Mutants of a minibinder against RelE

The target is the bacterial addiction module toxin RelE.

Target sequence: MKANEPNDFAVMKQLFPAVDKVGKFHVFDIGGNKIRLIAVVMYRAKKVYIRHVLSHSEYDKGCWKED

Starting binder sequence: SPYSVKVEIKDGKLTISISGLPSNIKPAAGLRFMKRVMKALVRIRFDKSLSDKQKARRAKRLQRSLSRQLRRVMRKNPQ

Computed backbone of the complex, before any changes:
Amino acid sequence: MKANEPNDFAVMKQLFPAVDKVGKFHVFDIGGNKIRLIAVVMYRAKKVYIRHVLSHSEYDKGCWKED
Amino acid sequence: SPYSVKVEIKDGKLTISISGLPSNIKPAAGLRFMKRVMKALVRIRFDKSLSDKQKARRAKRLQRSLSRQLRRVMRKNPQ
Repeated sequence: MKANEPNDFAVMKQLFPAVDKVGKFHVFDIGGNKIRLIAVVMYRAKKVYIRHVLSHSEYDKGCWKED
Repeated sequence: SPYSVKVEIKDGKLTISISGLPSNIKPAAGLRFMKRVMKALVRIRFDKSLSDKQKARRAKRLQRSLSRQLRRVMRKNPQ
């Protein structure tokens, strides 16, 4: 199964400038850095799986990376 | 229709799957829809007045509302 391509993320970044990639995850900064939304985006499958919605402190713990 | 919104409870966690987002959707319409999804999830996730069962019920209502909204967005912004 192929990974997402780099230019796919570039388009997402244009739509959501505060988005970052961390490993397999897209991390969206919402509410002026108070909230992090963790998603897996499958561009070829045209699917978005929102896995976590975290406070800043929950995000810093890093447990979401194990998902 | 090639797109849908699905809400799931997996291992006690609320997740949302959005399928079939066309690559040709107008950027502004897609952005507004995704911002609505994110805002609604944040409200449910951090509402301390809701039990887990109440959050699950709210999530199912959200799924129906978002599905209607997605269809409306696609109808108004064909590409």

The structures and binding effects described here, however plausible, are all computed predictions and not measurements.

Mutant 1. Q: Binder Phe46, in the first helix, rests against target Ile35, Val53, Leu54 and Ser55. How does F46I change predicted affinity? A: Predicted affinity falls sharply from that of the starting design, and the mutant cannot be placed on the target with confidence. The shorter, branched isoleucine probably fails to cover a patch that the flat ring spans.

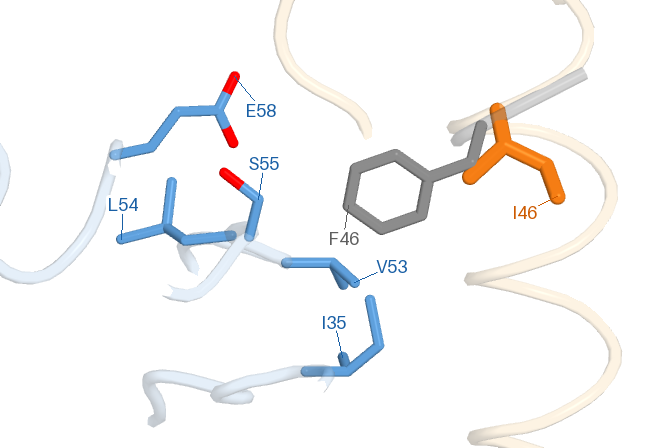
F46I, with the old side chain in gray, the new one in orange, and target Ile35, Val53, Leu54, Ser55 and Glu58 in blue. The close-ups each come from a single predicted structure, whose polar contacts are dashed; the text follows the consensus of the predictions, so the two can differ.

Mutant 2. Q: Binder Met34, also in the first helix, only grazes target Phe16. May I ask whether M34F reduces the modelled hold on the target? A: No, the modelled hold is about the same, so the starting design stays. The new ring meets target Phe16 and Phe28, while binder Lys13 loses its salt bridge to target Asp67. Extra aromatic contact here seems to bring little.

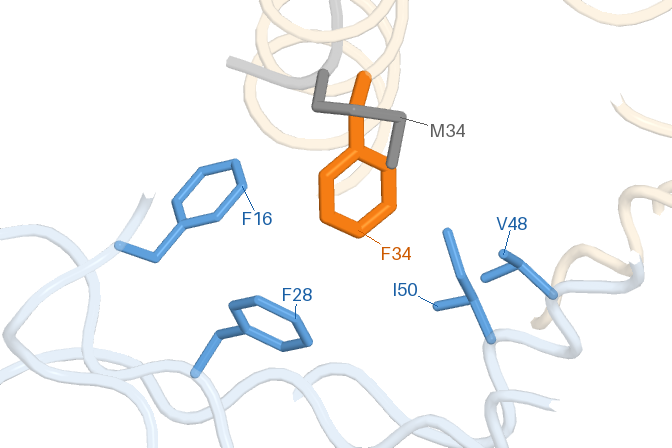
M34F beside target Phe16, Phe28, Val48 and Ile50.

Mutant 3. Q: Val42, in the binder's first helix, sits against target Ile35. What is the net effect of V42F on predicted binding? A: A large net loss is predicted, with no reliable binding arrangement. A likely reason is that the space beside target Ile35 suits a small hydrophobic side chain and cannot take a ring.

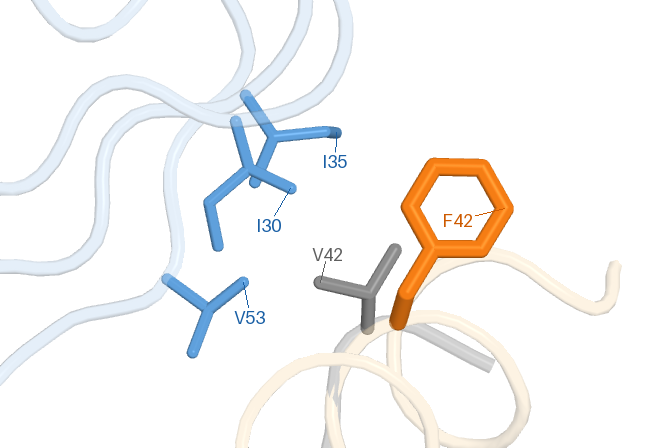
V42F with target Ile30, Ile35 and Val53.

Mutant 4. Q: In the binder's first helix, Leu41 touches target Ile50, while Arg45 lies against target Val53, hydrogen-bonds to its backbone and forms a salt bridge with target Glu58. Any predicted binding penalty from L41Y with R45K? A: Yes, a heavy predicted penalty, and no dependable complex emerges. Tyrosine may crowd the site, and lysine keeps the charge but may miss arginine's reach and hydrogen bonding. Neither mutation can be singled out.

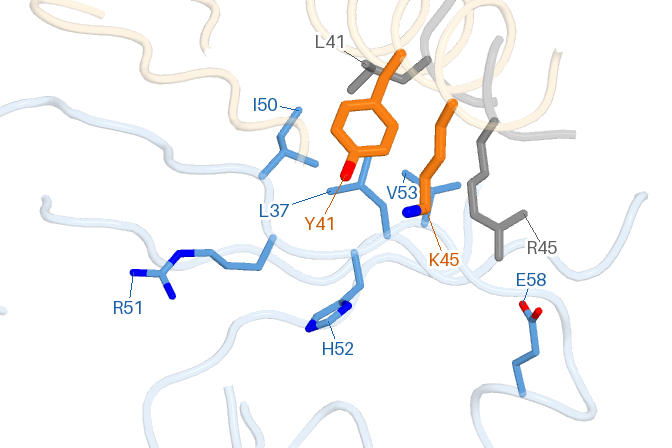
L41Y and R45K among target Leu37, Ile50, Arg51, His52, Val53 and Glu58.

Mutant 5. Q: Ile18, in the binder's second strand, pairs with target Val48 through a backbone hydrogen bond. Would I18W likely compromise the hold? A: Yes, the predicted hold is far weaker, and the binder's position becomes uncertain. Tryptophan has the same backbone groups, but its bulk may keep the two strands from closing together.

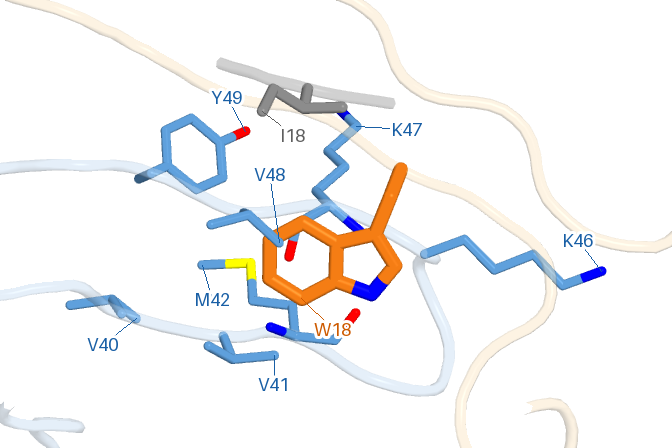
I18W laid onto the earlier design's pose, near target Val41, Met42, Lys47, Val48 and Tyr49.

Mutant 6. Q: Binder loop residue Gly20 shares a backbone hydrogen bond with target Lys46, and binder Phe46 covers the patch around target Ile35 and Val53. Is G20Q with F46L predicted to improve on the best design so far? A: No, it is a long step backward in predicted binding, without a trustworthy docked structure. The loop may need glycine's flexibility, or leucine may replace the ring as poorly as isoleucine does. The pair leaves both possibilities open.

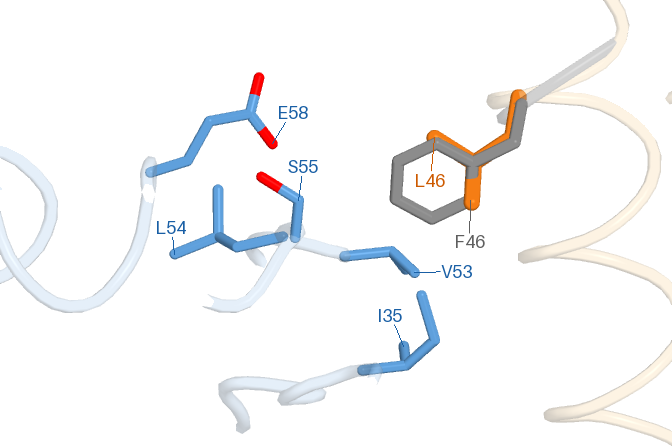
F46L laid onto the earlier design's pose, with target Ile35, Val53, Leu54, Ser55 and Glu58.

Mutant 7. Q: Met38, in the binder's first helix, nestles among target Phe16, Phe28, Ile30 and Leu37. What happens to predicted affinity with M38E? A: Predicted affinity drops steeply, and no convincing fit is found. Those target residues are all hydrophobic, so a glutamate would probably have to shed its water without gaining a partner for its charge.

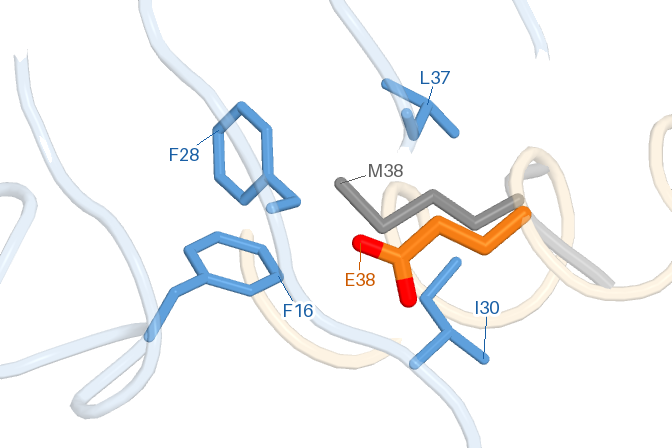
M38E among target Phe16, Phe28, Ile30 and Leu37.

Mutant 8. Q: Binder Ile18 makes its backbone bond with target Val48 along the paired strands. Does I18K reduce the modelled hold? A: Yes, the modelled hold is greatly reduced, leaving the binding mode unresolved. Taken with tryptophan, lysine suggests that this position wants a compact, nonpolar side chain whose branching suits a strand.

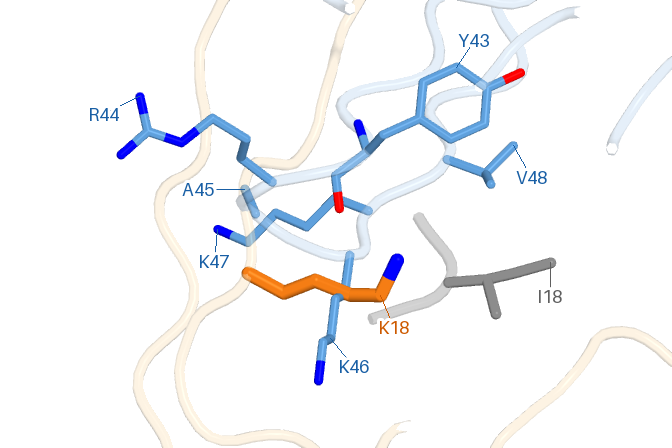
I18K laid onto the earlier design's pose, alongside target Tyr43 through Val48.

Mutant 9. Q: Ser17, in the binder's second strand, touches target Tyr49, and Leu31, in its first helix, touches target Phe16. What is the net effect of S17E with L31R? A: A large net gain in predicted binding, and both mutations are carried forward. Binder Glu17 forms a salt bridge with target Lys47 and adds a hydrogen bond to its contact with Tyr49, while binder Arg31 still lies against target Phe16. Nearby, binder Ile18 settles against target Val48, binder Ser19 hydrogen-bonds to target Lys47, and binder Pro22 meets target Lys46. Charge pairing along the strand may help, as may arginine's positive charge beside an aromatic ring, but their shares cannot be separated.

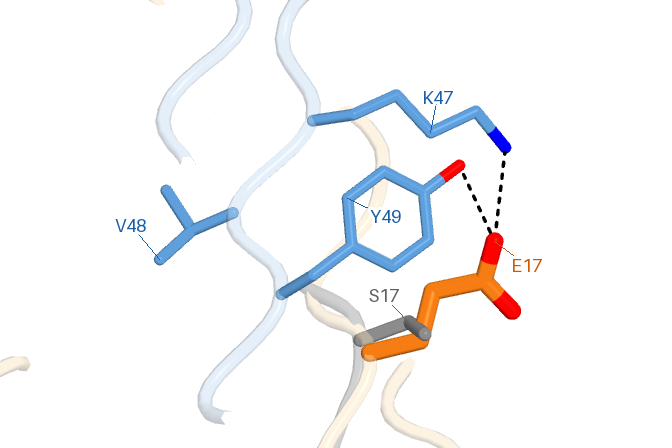
S17E with target Lys47, Val48 and Tyr49.

Mutant 10. Q: In the best design so far, binder Phe46 still covers target Ile35, Val53, Leu54 and Ser55. Any predicted binding penalty from F46R? A: Yes, a large one is predicted. The arginine finds no stable contact with the target, and binder Lys13, Ile18 and Ser19 each lose an interaction as well. A flexible, charged side chain is probably a poor match for this largely nonpolar patch.

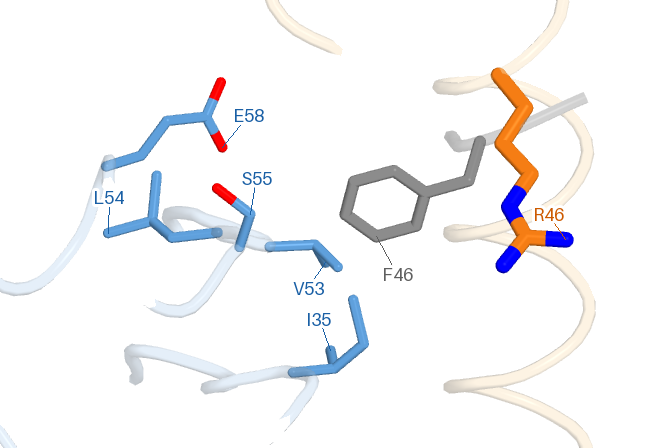
F46R near target Ile35, Val53, Leu54, Ser55 and Glu58.

Mutant 11. Q: Binder loop residue Ser23 brushes target Val11 and Tyr43, and binder Arg31 lies on target Phe16. Would S23D with R31M likely compromise the hold? A: Yes, the predicted hold weakens greatly. Binder Asp23 only skims target Tyr43 and Lys46, while binder Met31 contacts target Leu15 and Phe16. The interactions that binder Ile18, Ser19 and Pro22 gain in mutant 9 disappear. This is consistent with Arg31 mattering, though the aspartate could equally be disturbing the loop.

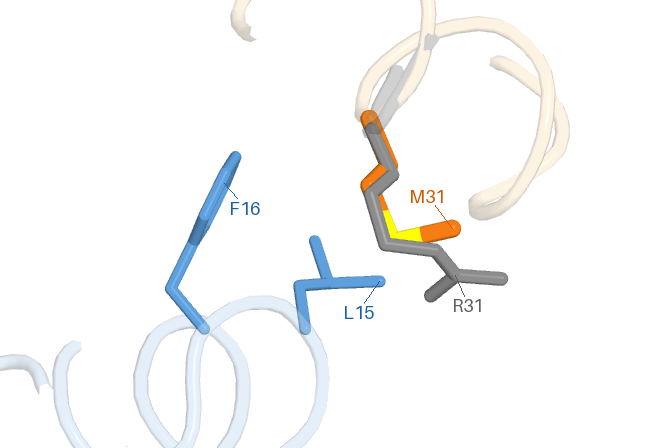
R31M beside target Leu15 and Phe16.

Mutant 12. Q: Ser19, in the binder's second strand, touches and hydrogen-bonds to target Lys47, whereas Leu66, in its second helix, has no lasting target contact. Could you tell me whether S19V with L66F is predicted to be an improvement? A: No, it is predicted to be a step backward. Valine still touches target Lys47 but lacks the hydroxyl for the hydrogen bond, and binder Phe66 makes no steady contact either. The lost bond is a plausible cause, although the larger ring could also upset the binder's own packing.

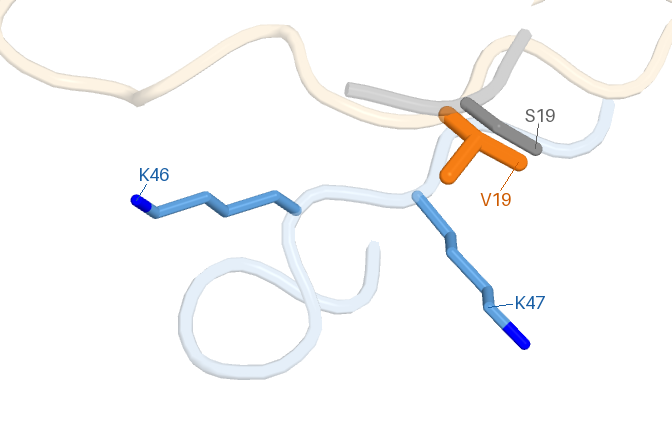
S19V with target Lys46 and Lys47.

Mutant 13. Q: Binder loop residue Leu21 makes only glancing contact with target Lys46. How does predicted affinity respond to L21Q? A: Predicted affinity falls. Glutamine sits more closely on target Lys46, and binder Glu17 on target Lys47, but binder Ile18, Ser19 and Leu41 lose their packing against target Val48, Lys47 and Val53, respectively. Leucine may support the binder's shape in a way that a polar side chain cannot.

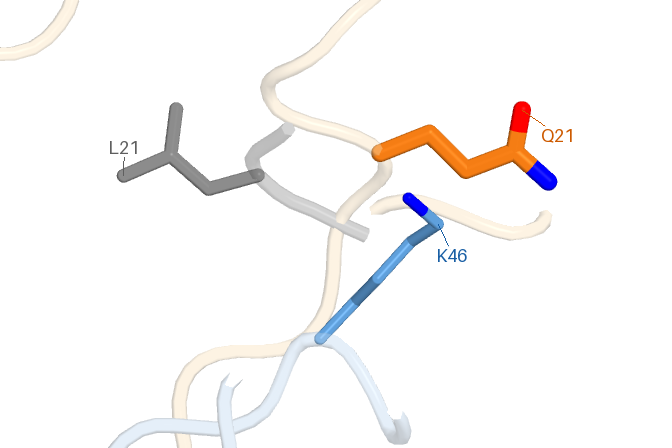
L21Q beside target Lys46, with the old binder laid onto the new pose.

Mutant 14. Q: Leu14, in the binder's second strand, lightly touches target Ile50 and Arg51. Might I ask whether L14S reduces the modelled hold? A: Yes, the modelled hold is reduced. Serine makes only faint contact with target Ile50 through Val53. Binder Lys13 loses its salt bridge to target Asp67, and binder Met38 slips off target Phe16. A small polar residue perhaps gives this part of the strand too little hydrophobic support.

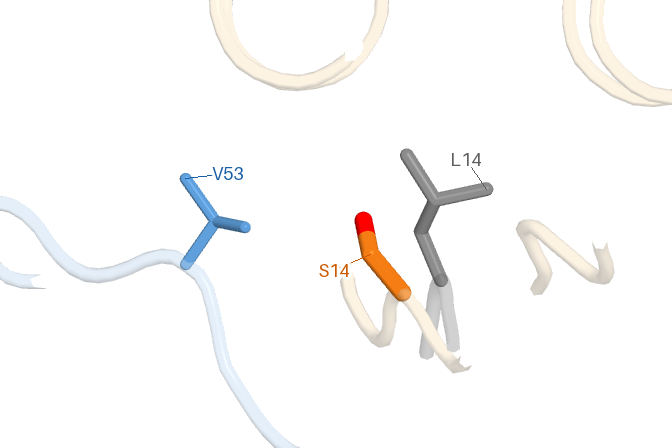
L14S near target Val53.

Mutant 15. Q: Binder Leu14 remains at the fringe of target Ile50 and Arg51. What is the net effect when the best design so far takes L14I? A: A net gain in predicted binding, so the mutation is kept. Isoleucine itself only grazes target Arg51. Farther along, binder Leu21 gains a backbone hydrogen bond with target Lys47, and binder Pro22 moves from target Lys46 to Val41 and Tyr43, although the salt bridges of binder Lys13 and Glu17 are lost. The benefit is probably indirect: isoleucine stays hydrophobic and favors strand geometry, which may seat the strand and loop better.

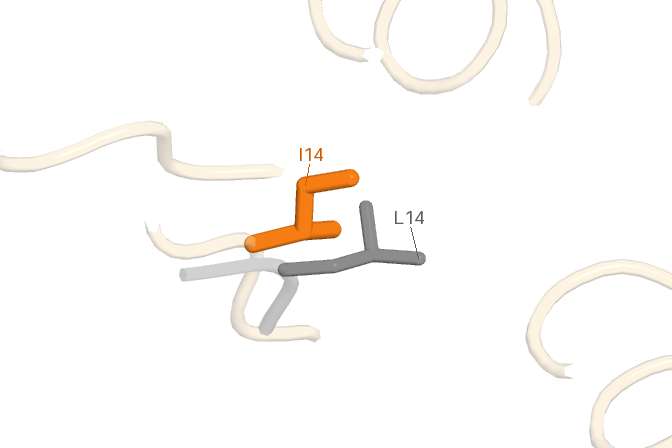
L14I, with no target residue close enough to be drawn.

Mutant 16. Q: Ile16, in the binder's second strand, both rests on target Ile50 and shares a backbone hydrogen bond with it. Any predicted binding penalty from I16A? A: None; predicted binding improves, and the mutation is carried forward. Alanine keeps both interactions. Binder Ile14 now reaches target Val53, and binder Glu17 regains its salt bridge with target Lys47, while the hydrogen bonds from binder Glu17 to target Tyr49 and from binder Arg45 to target Val53 are lost. The smaller side chain may let the strand sit closer to the target.

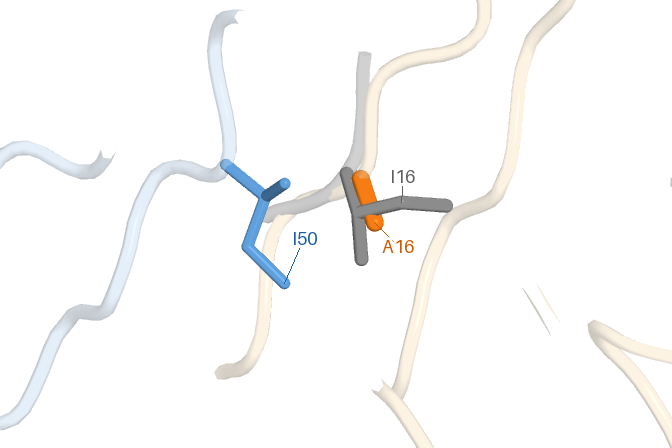
I16A against target Ile50.

Mutant 17. Q: Binder Glu17 forms a salt bridge with target Lys47 and leans on target Tyr49. Would E17T likely compromise the hold? A: Unlikely; the predicted hold stays about the same, and Glu17 is retained. Threonine keeps the contact with target Tyr49 but has no charge for the salt bridge. That bridge may matter little here, or threonine's preference for strands may make up for it.

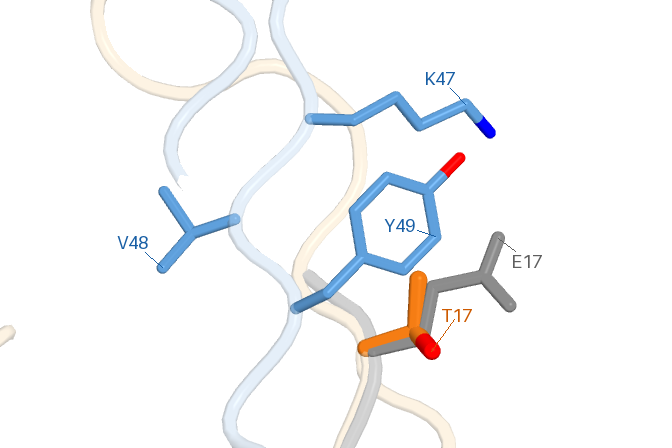
E17T with target Lys47, Val48 and Tyr49.

The best design overall is mutant 16, which carries L14I, I16A, S17E and L31R. It has a confidently modelled interface and is predicted to bind far better than the starting design.

Its sequence: SPYSVKVEIKDGKITAEISGLPSNIKPAAGRRFMKRVMKALVRIRFDKSLSDKQKARRAKRLQRSLSRQLRRVMRKNPQ

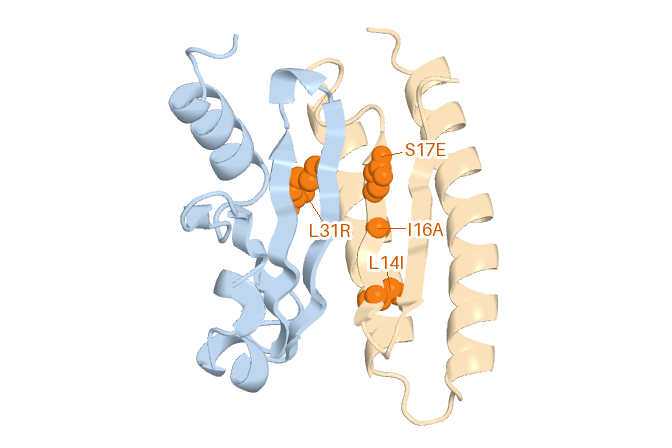
The whole final complex, with the target in pale blue, the binder in pale orange and the side chains that differ from the start as orange spheres.

Against RelE, the predictions favor a binder that pairs a strand and its following loop with the backbone of target Lys46 to Ile50. Along that binder strand they favor isoleucine at 14, a small alanine at 16 and isoleucine at 18. Glutamate and threonine serve about equally at 17, against target Tyr49. Binder Leu21 is worth keeping, as perhaps are Ser19 and Gly20, which are changed only in paired mutations.

They also favor a helix that covers the target's hydrophobic surface: binder Met38 in the pocket around target Phe16 and Phe28, a small Val42 beside target Ile35, and the Phe46 ring across target Val53 to Ser55. Paired mutations give more tentative support to binder Arg31 by target Phe16, Leu41 by target Ile50 and Arg45 by target Glu58. The predictions argue against charge at binder positions 18, 38 and 46, large rings at 18 and 42, polar replacements at 14 and 21, and giving up the aromatic ring at 46.